Q: How does a binder grip a surface where acidic side chains surround hydrophobic patches and exposed backbone? That is the problem at this site on a YqgE/AlgH family protein from Actinomycetota.

The target is: MAGRLLVATPILGDPNFFRTVILLLDHGDHGSAGVVLNRPVDERVVALIPSLEGSVDASATISFGGPVEPNGVLGVTLQSGELVPADLDEIDIGRPLRIFMGYAGWSPGQLEDELSEHAWWVIEGRPADVFGPEPEELWHRVVARQPDRRRLLANMPEDPRTN

The starting nanobody is: QVQLVETGGGLVQAGGSLRLSCAASGSTLLLLRMGWFRQAPGKEREFVATIFSNSGSTYYADSVKGRFTISRDNGKNMVYLQMHSLKPEDTAIYYCAATHSSIGRGPEDFDYWGQGTQVTVSS

The two are predicted to dock like this:
Amino acid sequence: MAGRLLVATPILGDPNFFRTVILLLDHGDHGSAGVVLNRPVDERVVALIPSLEGSVDASATISFGGPVEPNGVLGVTLQSGELVPADLDEIDIGRPLRIFMGYAGWSPGQLEDELSEHAWWVIEGRPADVFGPEPEELWHRVVARQPDRRRLLANMPEDPRTN
Amino acid sequence: QVQLVETGGGLVQAGGSLRLSCAASGSTLLLLRMGWFRQAPGKEREFVATIFSNSGSTYYADSVKGRFTISRDNGKNMVYLQMHSLKPEDTAIYYCAATHSSIGRGPEDFDYWGQGTQVTVSS
Repeated sequence: MAGRLLVATPILGDPNFFRTVILLLDHGDHGSAGVVLNRPVDERVVALIPSLEGSVDASATISFGGPVEPNGVLGVTLQSGELVPADLDEIDIGRPLRIFMGYAGWSPGQLEDELSEHAWWVIEGRPADVFGPEPEELWHRVVARQPDRRRLLANMPEDPRTN
Repeated sequence: QVQLVETGGGLVQAGGSLRLSCAASGSTLLLLRMGWFRQAPGKEREFVATIFSNSGSTYYADSVKGRFTISRDNGKNMVYLQMHSLKPEDTAIYYCAATHSSIGRGPEDFDYWGQGTQVTVSS
């Protein structure tokens, strides 16, 4: 399951995850954890984490990764074709990098229950899903590329009463 | 909440070897960095070694480099410190530490700490 996307379906009622796309980074008997890909924050990485100055692009911004450990810093990079956590104490400038604050977590069995209730679609992740432009449009892009009837949902209007 | 339990401390003669183990339990998802710190009597806690879970990248204090090896079994949430060529100045309480953060080499960067295990090196 690590490296796959959890894509929120219309059934998911939690307002924190409305139309979210989550990259799973850790999955096993101890539960699951990932980062929300489509909630960017208008704040520069180096403004929040000055120790990264010179190690990341000066214009790089952070994203909200989820509600767990909201002050925790997580990097994601591409290593040997896999989307994996980055070691921010030794950044490889030749690899793509995104920085998140916080993460999303599932206790043991919780994700499996939510999948059985059709709260998430499980979709193969691509590097462009993480490092591509316009993260706010990611949900629509991922849904639109599906080979089945789900792609029809990509053109539905968003609920204007988001809390 | 993460709980860390160190084992493997003890008394050893100078030049000897010892292996410390640390088991993590609780909220161990994305426990990205684990490591060892030590505190000698009357001194502040100092960095010994850390390891990053994904790449396995390791970092050592200059005083232990070449003598100590940190390793990690991600499937069991275990971290180890293999110590060789021990010196009396290595005598300290050794603490396991962990964080969910991708950043961490100083004690302020770690959220969770074990109770420590005593290592005593006699001449």

A: It has to cover the hydrophobic groups while finding partners for the polar ones it buries. At the start, binder CDR1 lies against target D26, A33 and L74, CDR2 covers target P85 to D87, and CDR3 hydrogen-bonds to the target backbone at V73 and L88. Numbering is sequential along each chain, not by an antibody scheme. All structures and binding outcomes here are computed predictions, not measurements.

Q: What does G104P in CDR3 do?

A: It gives a predicted loss. The glycine backbone hydrogen-bonds to target D89, whereas proline only rests against it, probably because proline has no amide hydrogen to donate. The starting design remains the running best.

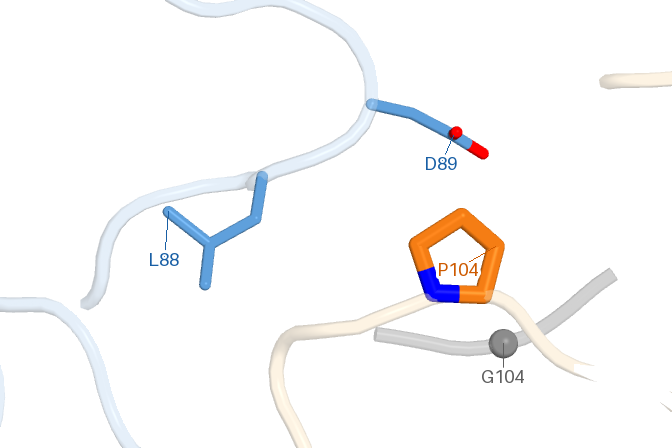
G104P beside target L88 and D89, with the old side chain gray, the new one orange and target residues blue. These views use one predicted model apiece and draw its polar contacts as dashes; the text follows the consensus of the predictions, so the two can differ.

Q: And R33K in CDR1?

A: Predicted affinity increases, and this mutant becomes the running best. Lysine keeps arginine's salt bridges to target D87 and D89 but drops its packing against D89. The slimmer cation may fit this acidic loop more easily, though the contacts alone do not explain the gain.

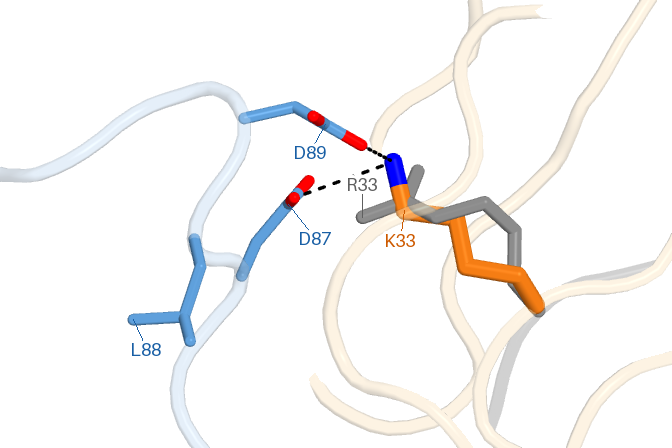
R33K with target D87, L88 and D89.

Q: What about S101W/G104S in CDR3?

A: The calculation strongly disfavors it. Tryptophan spreads over target E69, G72, V73, L74 and Y103 but gives up serine's hydrogen bond to the V73 backbone, and binder H100 and I103 lose packing. Binder S104 adds a hydrogen bond to target D89. The large ring may displace its neighbors, but neither mutation is tested alone.

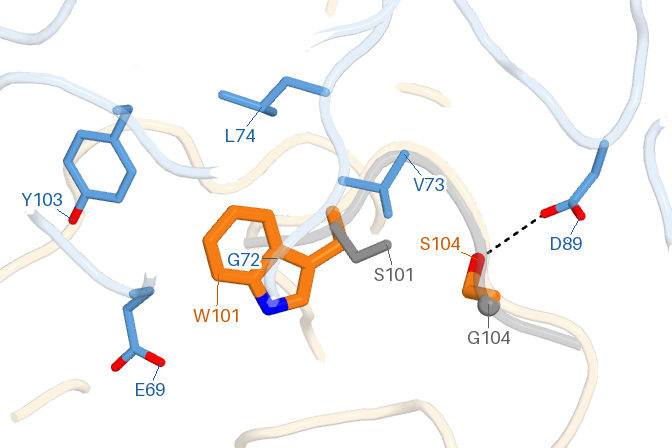
S101W/G104S among target E69, G72, V73, L74, D89 and Y103.

Q: How does T28I/L29Q in CDR1 fare?

A: It is predicted to be beneficial, and both mutations join K33 in the running best. Isoleucine lies against target H30, which threonine only grazes. Glutamine keeps leucine's contacts from target H30 to A33, loses D26, and hydrogen-bonds to the W106 backbone. Either change could account for the gain.

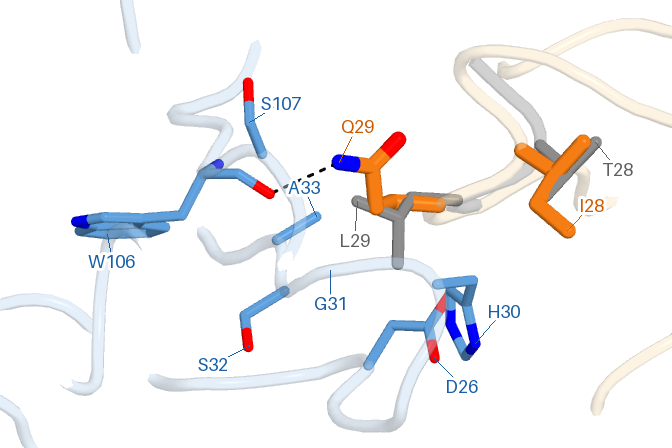
T28I/L29Q with target D26, H30 to A33 and W106.

Q: What happens with S102Q in CDR3?

A: Predicted affinity decreases sharply. Serine pairs its backbone with target V73 and L88, while its hydroxyl reaches the backbone of G75 and A86. Glutamine loses the A86 bond, and other contacts go too, including binder K33's salt bridge to target D87. This suggests a space too tight for a longer side chain.

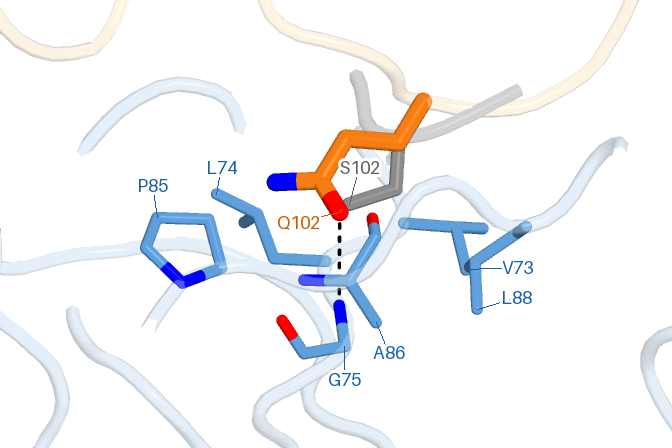
S102Q amid target V73, L74, G75, P85, A86 and L88.

Q: And S101L/Y112W, both in CDR3?

A: That pair is expected to hurt badly. Leucine contacts target G72 and V73 but cannot replace serine's bond to the V73 backbone. Tryptophan hardly reaches target E69, to which tyrosine hydrogen-bonds, and the bridge from binder K33 to target D87 is lost. Removing either hydroxyl may contribute.

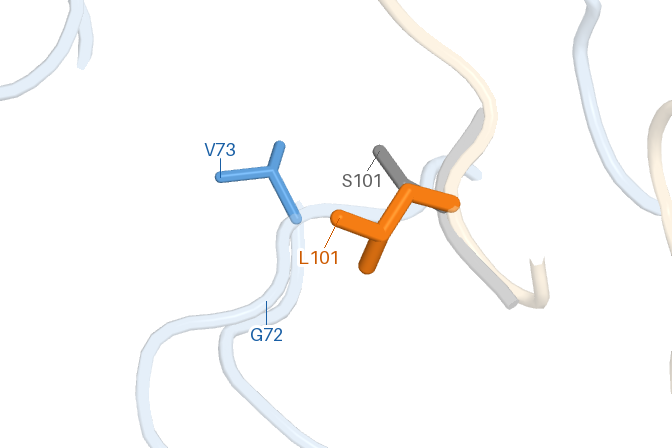
S101L beside target G72 and V73.

Q: What comes of F52A/Y59R/S102T, spanning CDR2 and CDR3?

A: A large predicted loss. Alanine gives up the ring's packing over target P85, A86 and D87, and threonine retains none of serine's hydrogen bonds. Arginine gains a salt bridge to target E90, apparently too little to offset the damage at the center.

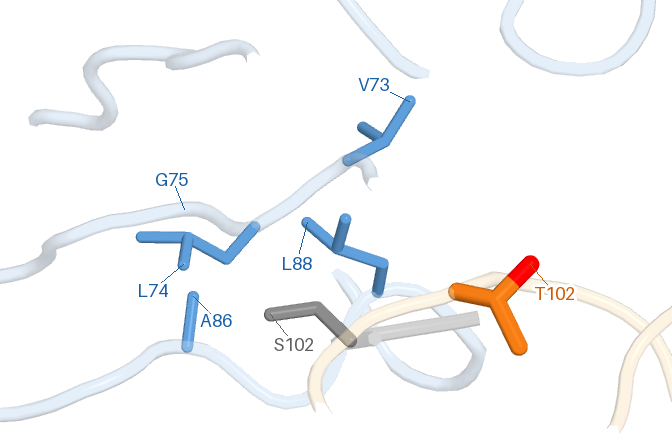
S102T with target V73, L74, G75, A86 and L88.

Q: What does N54S in CDR2 do?

A: It is predicted to be neutral and is not carried forward. In the running best, asparagine simply touches target P85. Serine keeps that contact and adds a hydrogen bond to the P85 backbone, which perhaps only repays the cost of shedding water.

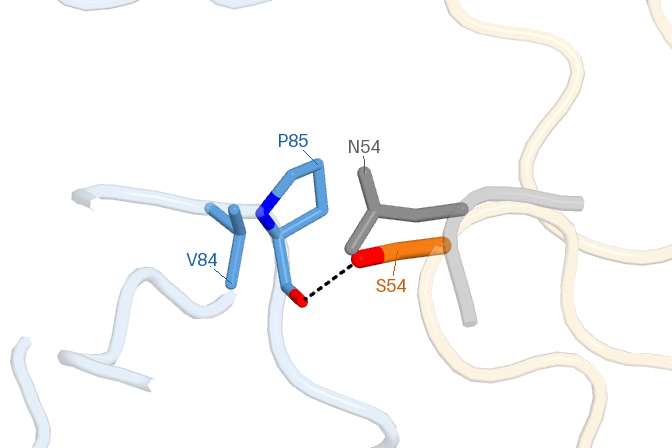
N54S next to target V84 and P85.

Q: How about S57N/I103E/G104H, in CDR2 and CDR3?

A: It is heavily disfavored by the calculation, with no reliable placement of the binder. In the running best, binder S57 scarcely meets the target, I103 covers target V73 and L88, and G104 bonds to target D89. A carboxylate on that hydrophobic patch is a plausible problem, but the mutations cannot be separated.

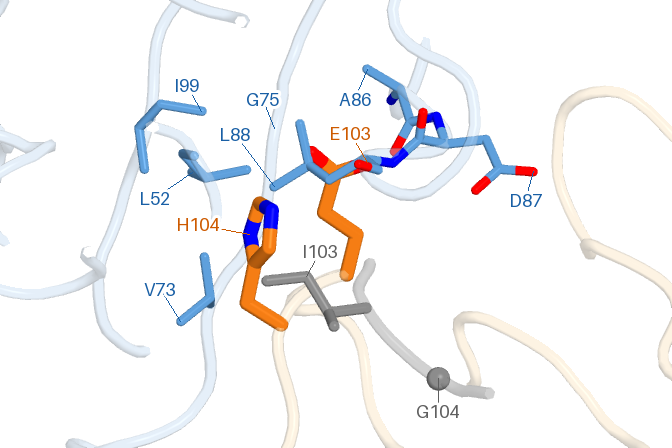
I103E/G104H laid onto the earlier design's pose, near target V73, D87 and L88.

Q: And N54A/S101Q/D111P, in the same loops?

A: This brings a predicted gain, and all three enter the running best. Alanine still touches target P85. Glutamine keeps the bond to the target V73 backbone, unlike tryptophan or leucine, and adds contact with G72. Proline makes no lasting contact but removes a negative charge near target E69, which may relieve repulsion. Binder L30 also takes over from L32 against target L74. No single mutation can be credited.

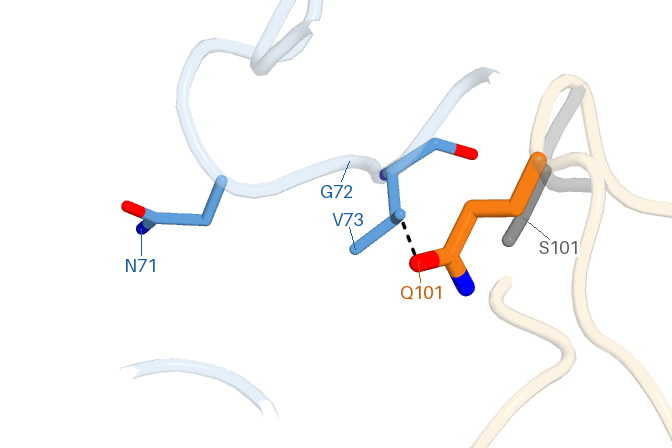
S101Q with target N71, G72 and V73.

Q: What is the result for F52Q/Y59W/S102E, across CDR2 and CDR3?

A: It is predicted to be strongly deleterious, and the modelled complex is too uncertain to show new contacts. The mutant replaces the ring over target P85 to D87, the serine bonded to target G75 and A86, and a tyrosine that only brushes target E90.

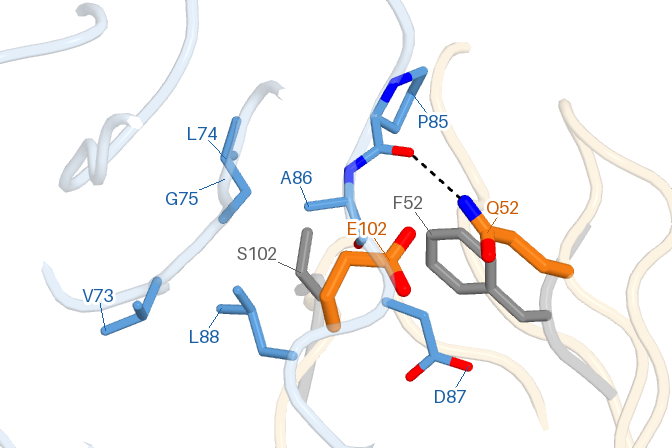
F52Q/S102E with target V73 to G75 and P85 to L88.

Q: And S102E alone?

A: Predicted affinity decreases steeply, again without a dependable pose, so this mutation is enough for a large loss. Glutamate probably forces both bulk and an unpaired charge against the target backbone that serine's hydroxyl bonds to.

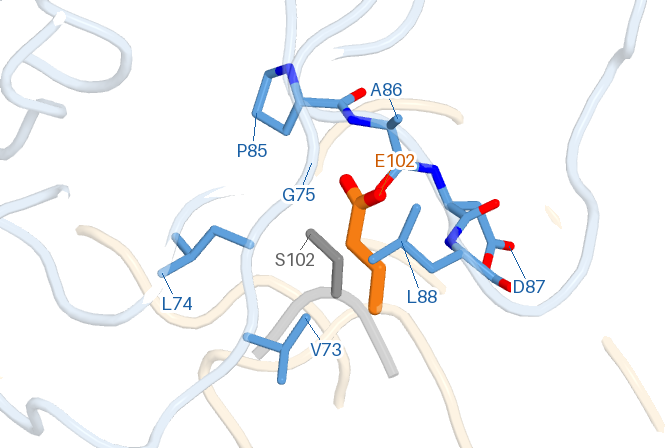
S102E laid onto the earlier design's pose, among target V73 to G75 and P85 to L88.

Q: How does L32M/S102T/G104Q, in CDR1 and CDR3, compare?

A: It is expected to hurt greatly, and no trustworthy binding geometry emerges. Beforehand, binder L32 touches target P85, while S102 and G104 bond along target V73, L88 and D89. Threonine keeps a hydroxyl, but its methyl may crowd the site; it is never tested alone, so that stays uncertain.

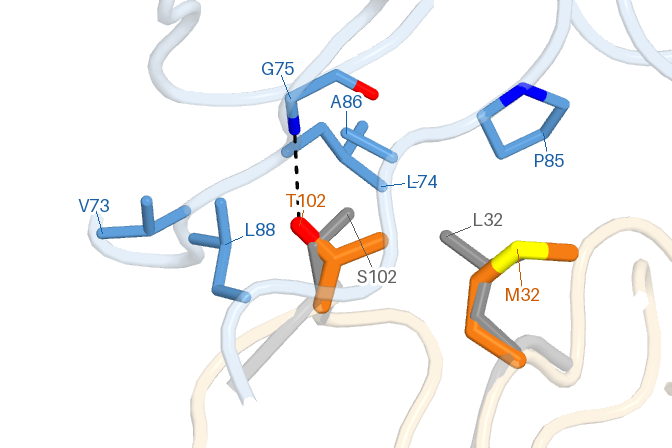
L32M/S102T with target V73 to G75, P85, A86 and L88.

Q: What about G104Y/R105S in CDR3?

A: The predicted loss is large, and the binder's position is unresolved. Serine removes an arginine that bonds to the target D89 backbone and pairs with E90. Tyrosine may also strain the loop where glycine bonds to D89.

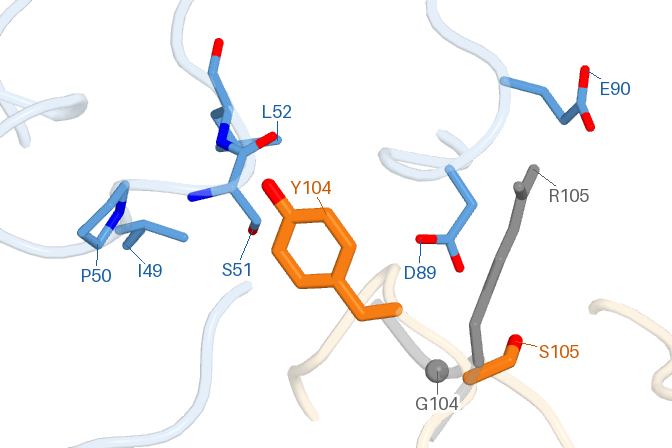
G104Y/R105S laid onto the earlier design's pose, near target I49 to L52, D89 and E90.

Q: And S102R/Y112Q, also in CDR3?

A: The calculation disfavors it by a wide margin. Arginine abandons serine's hydrogen-bond network and merely skims target E69, while glutamine loses tyrosine's bond to E69. Binder Q101 gains bonds to the target backbone, but K33 loses target D87. The loop seems to rearrange around a side chain it cannot house.

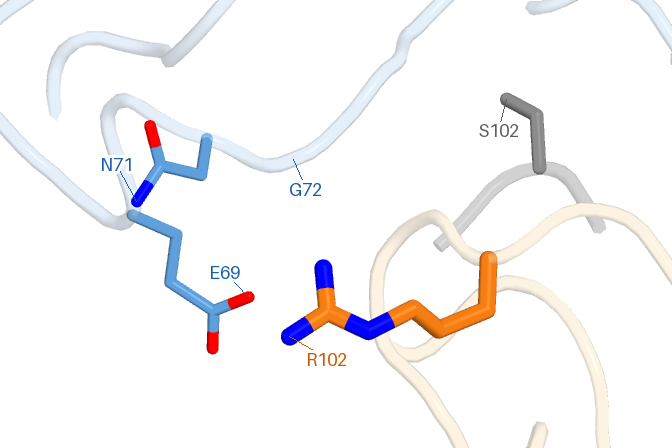
S102R near target E69, N71 and G72, with the old binder laid onto the new pose.

Q: Which design comes out best overall?

A: The one carrying T28I/L29Q/R33K/N54A/S101Q/D111P, with a large predicted gain over the start and a confidently modelled interface.

Its sequence is: QVQLVETGGGLVQAGGSLRLSCAASGSIQLLLKMGWFRQAPGKEREFVATIFSASGSTYYADSVKGRFTISRDNGKNMVYLQMHSLKPEDTAIYYCAATHQSIGRGPEDFPYWGQGTQVTVSS

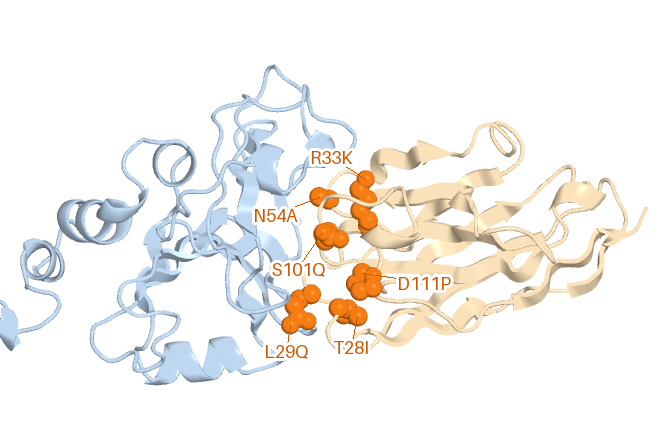
The final complex, with the target pale blue, the binder pale orange and side chains that differ from the start as orange spheres.

Q: What does this target want from a binder?

A: The predictions favor a CDR3 fitted closely to the target backbone: a small serine at binder position 102, a hydrogen-bonding side chain such as glutamine at 101, hydrophobic I103 and glycine at 104. Around it, binder K33 and R105 meet target D87, D89 and E90, and binder Y112 bonds to target E69. Binder L30 and F52 supply hydrophobic packing, I28 and Q29 are favored as a pair, and position 54 tolerates small residues.

The clearest thing the predictions disfavor is a longer or charged side chain at 102, followed by proline at 104. Less certainly, since the evidence comes from combined mutations, they argue against large hydrophobic residues at 101, bulk at 104, acids at 103 or 111, and removing the ring at 52.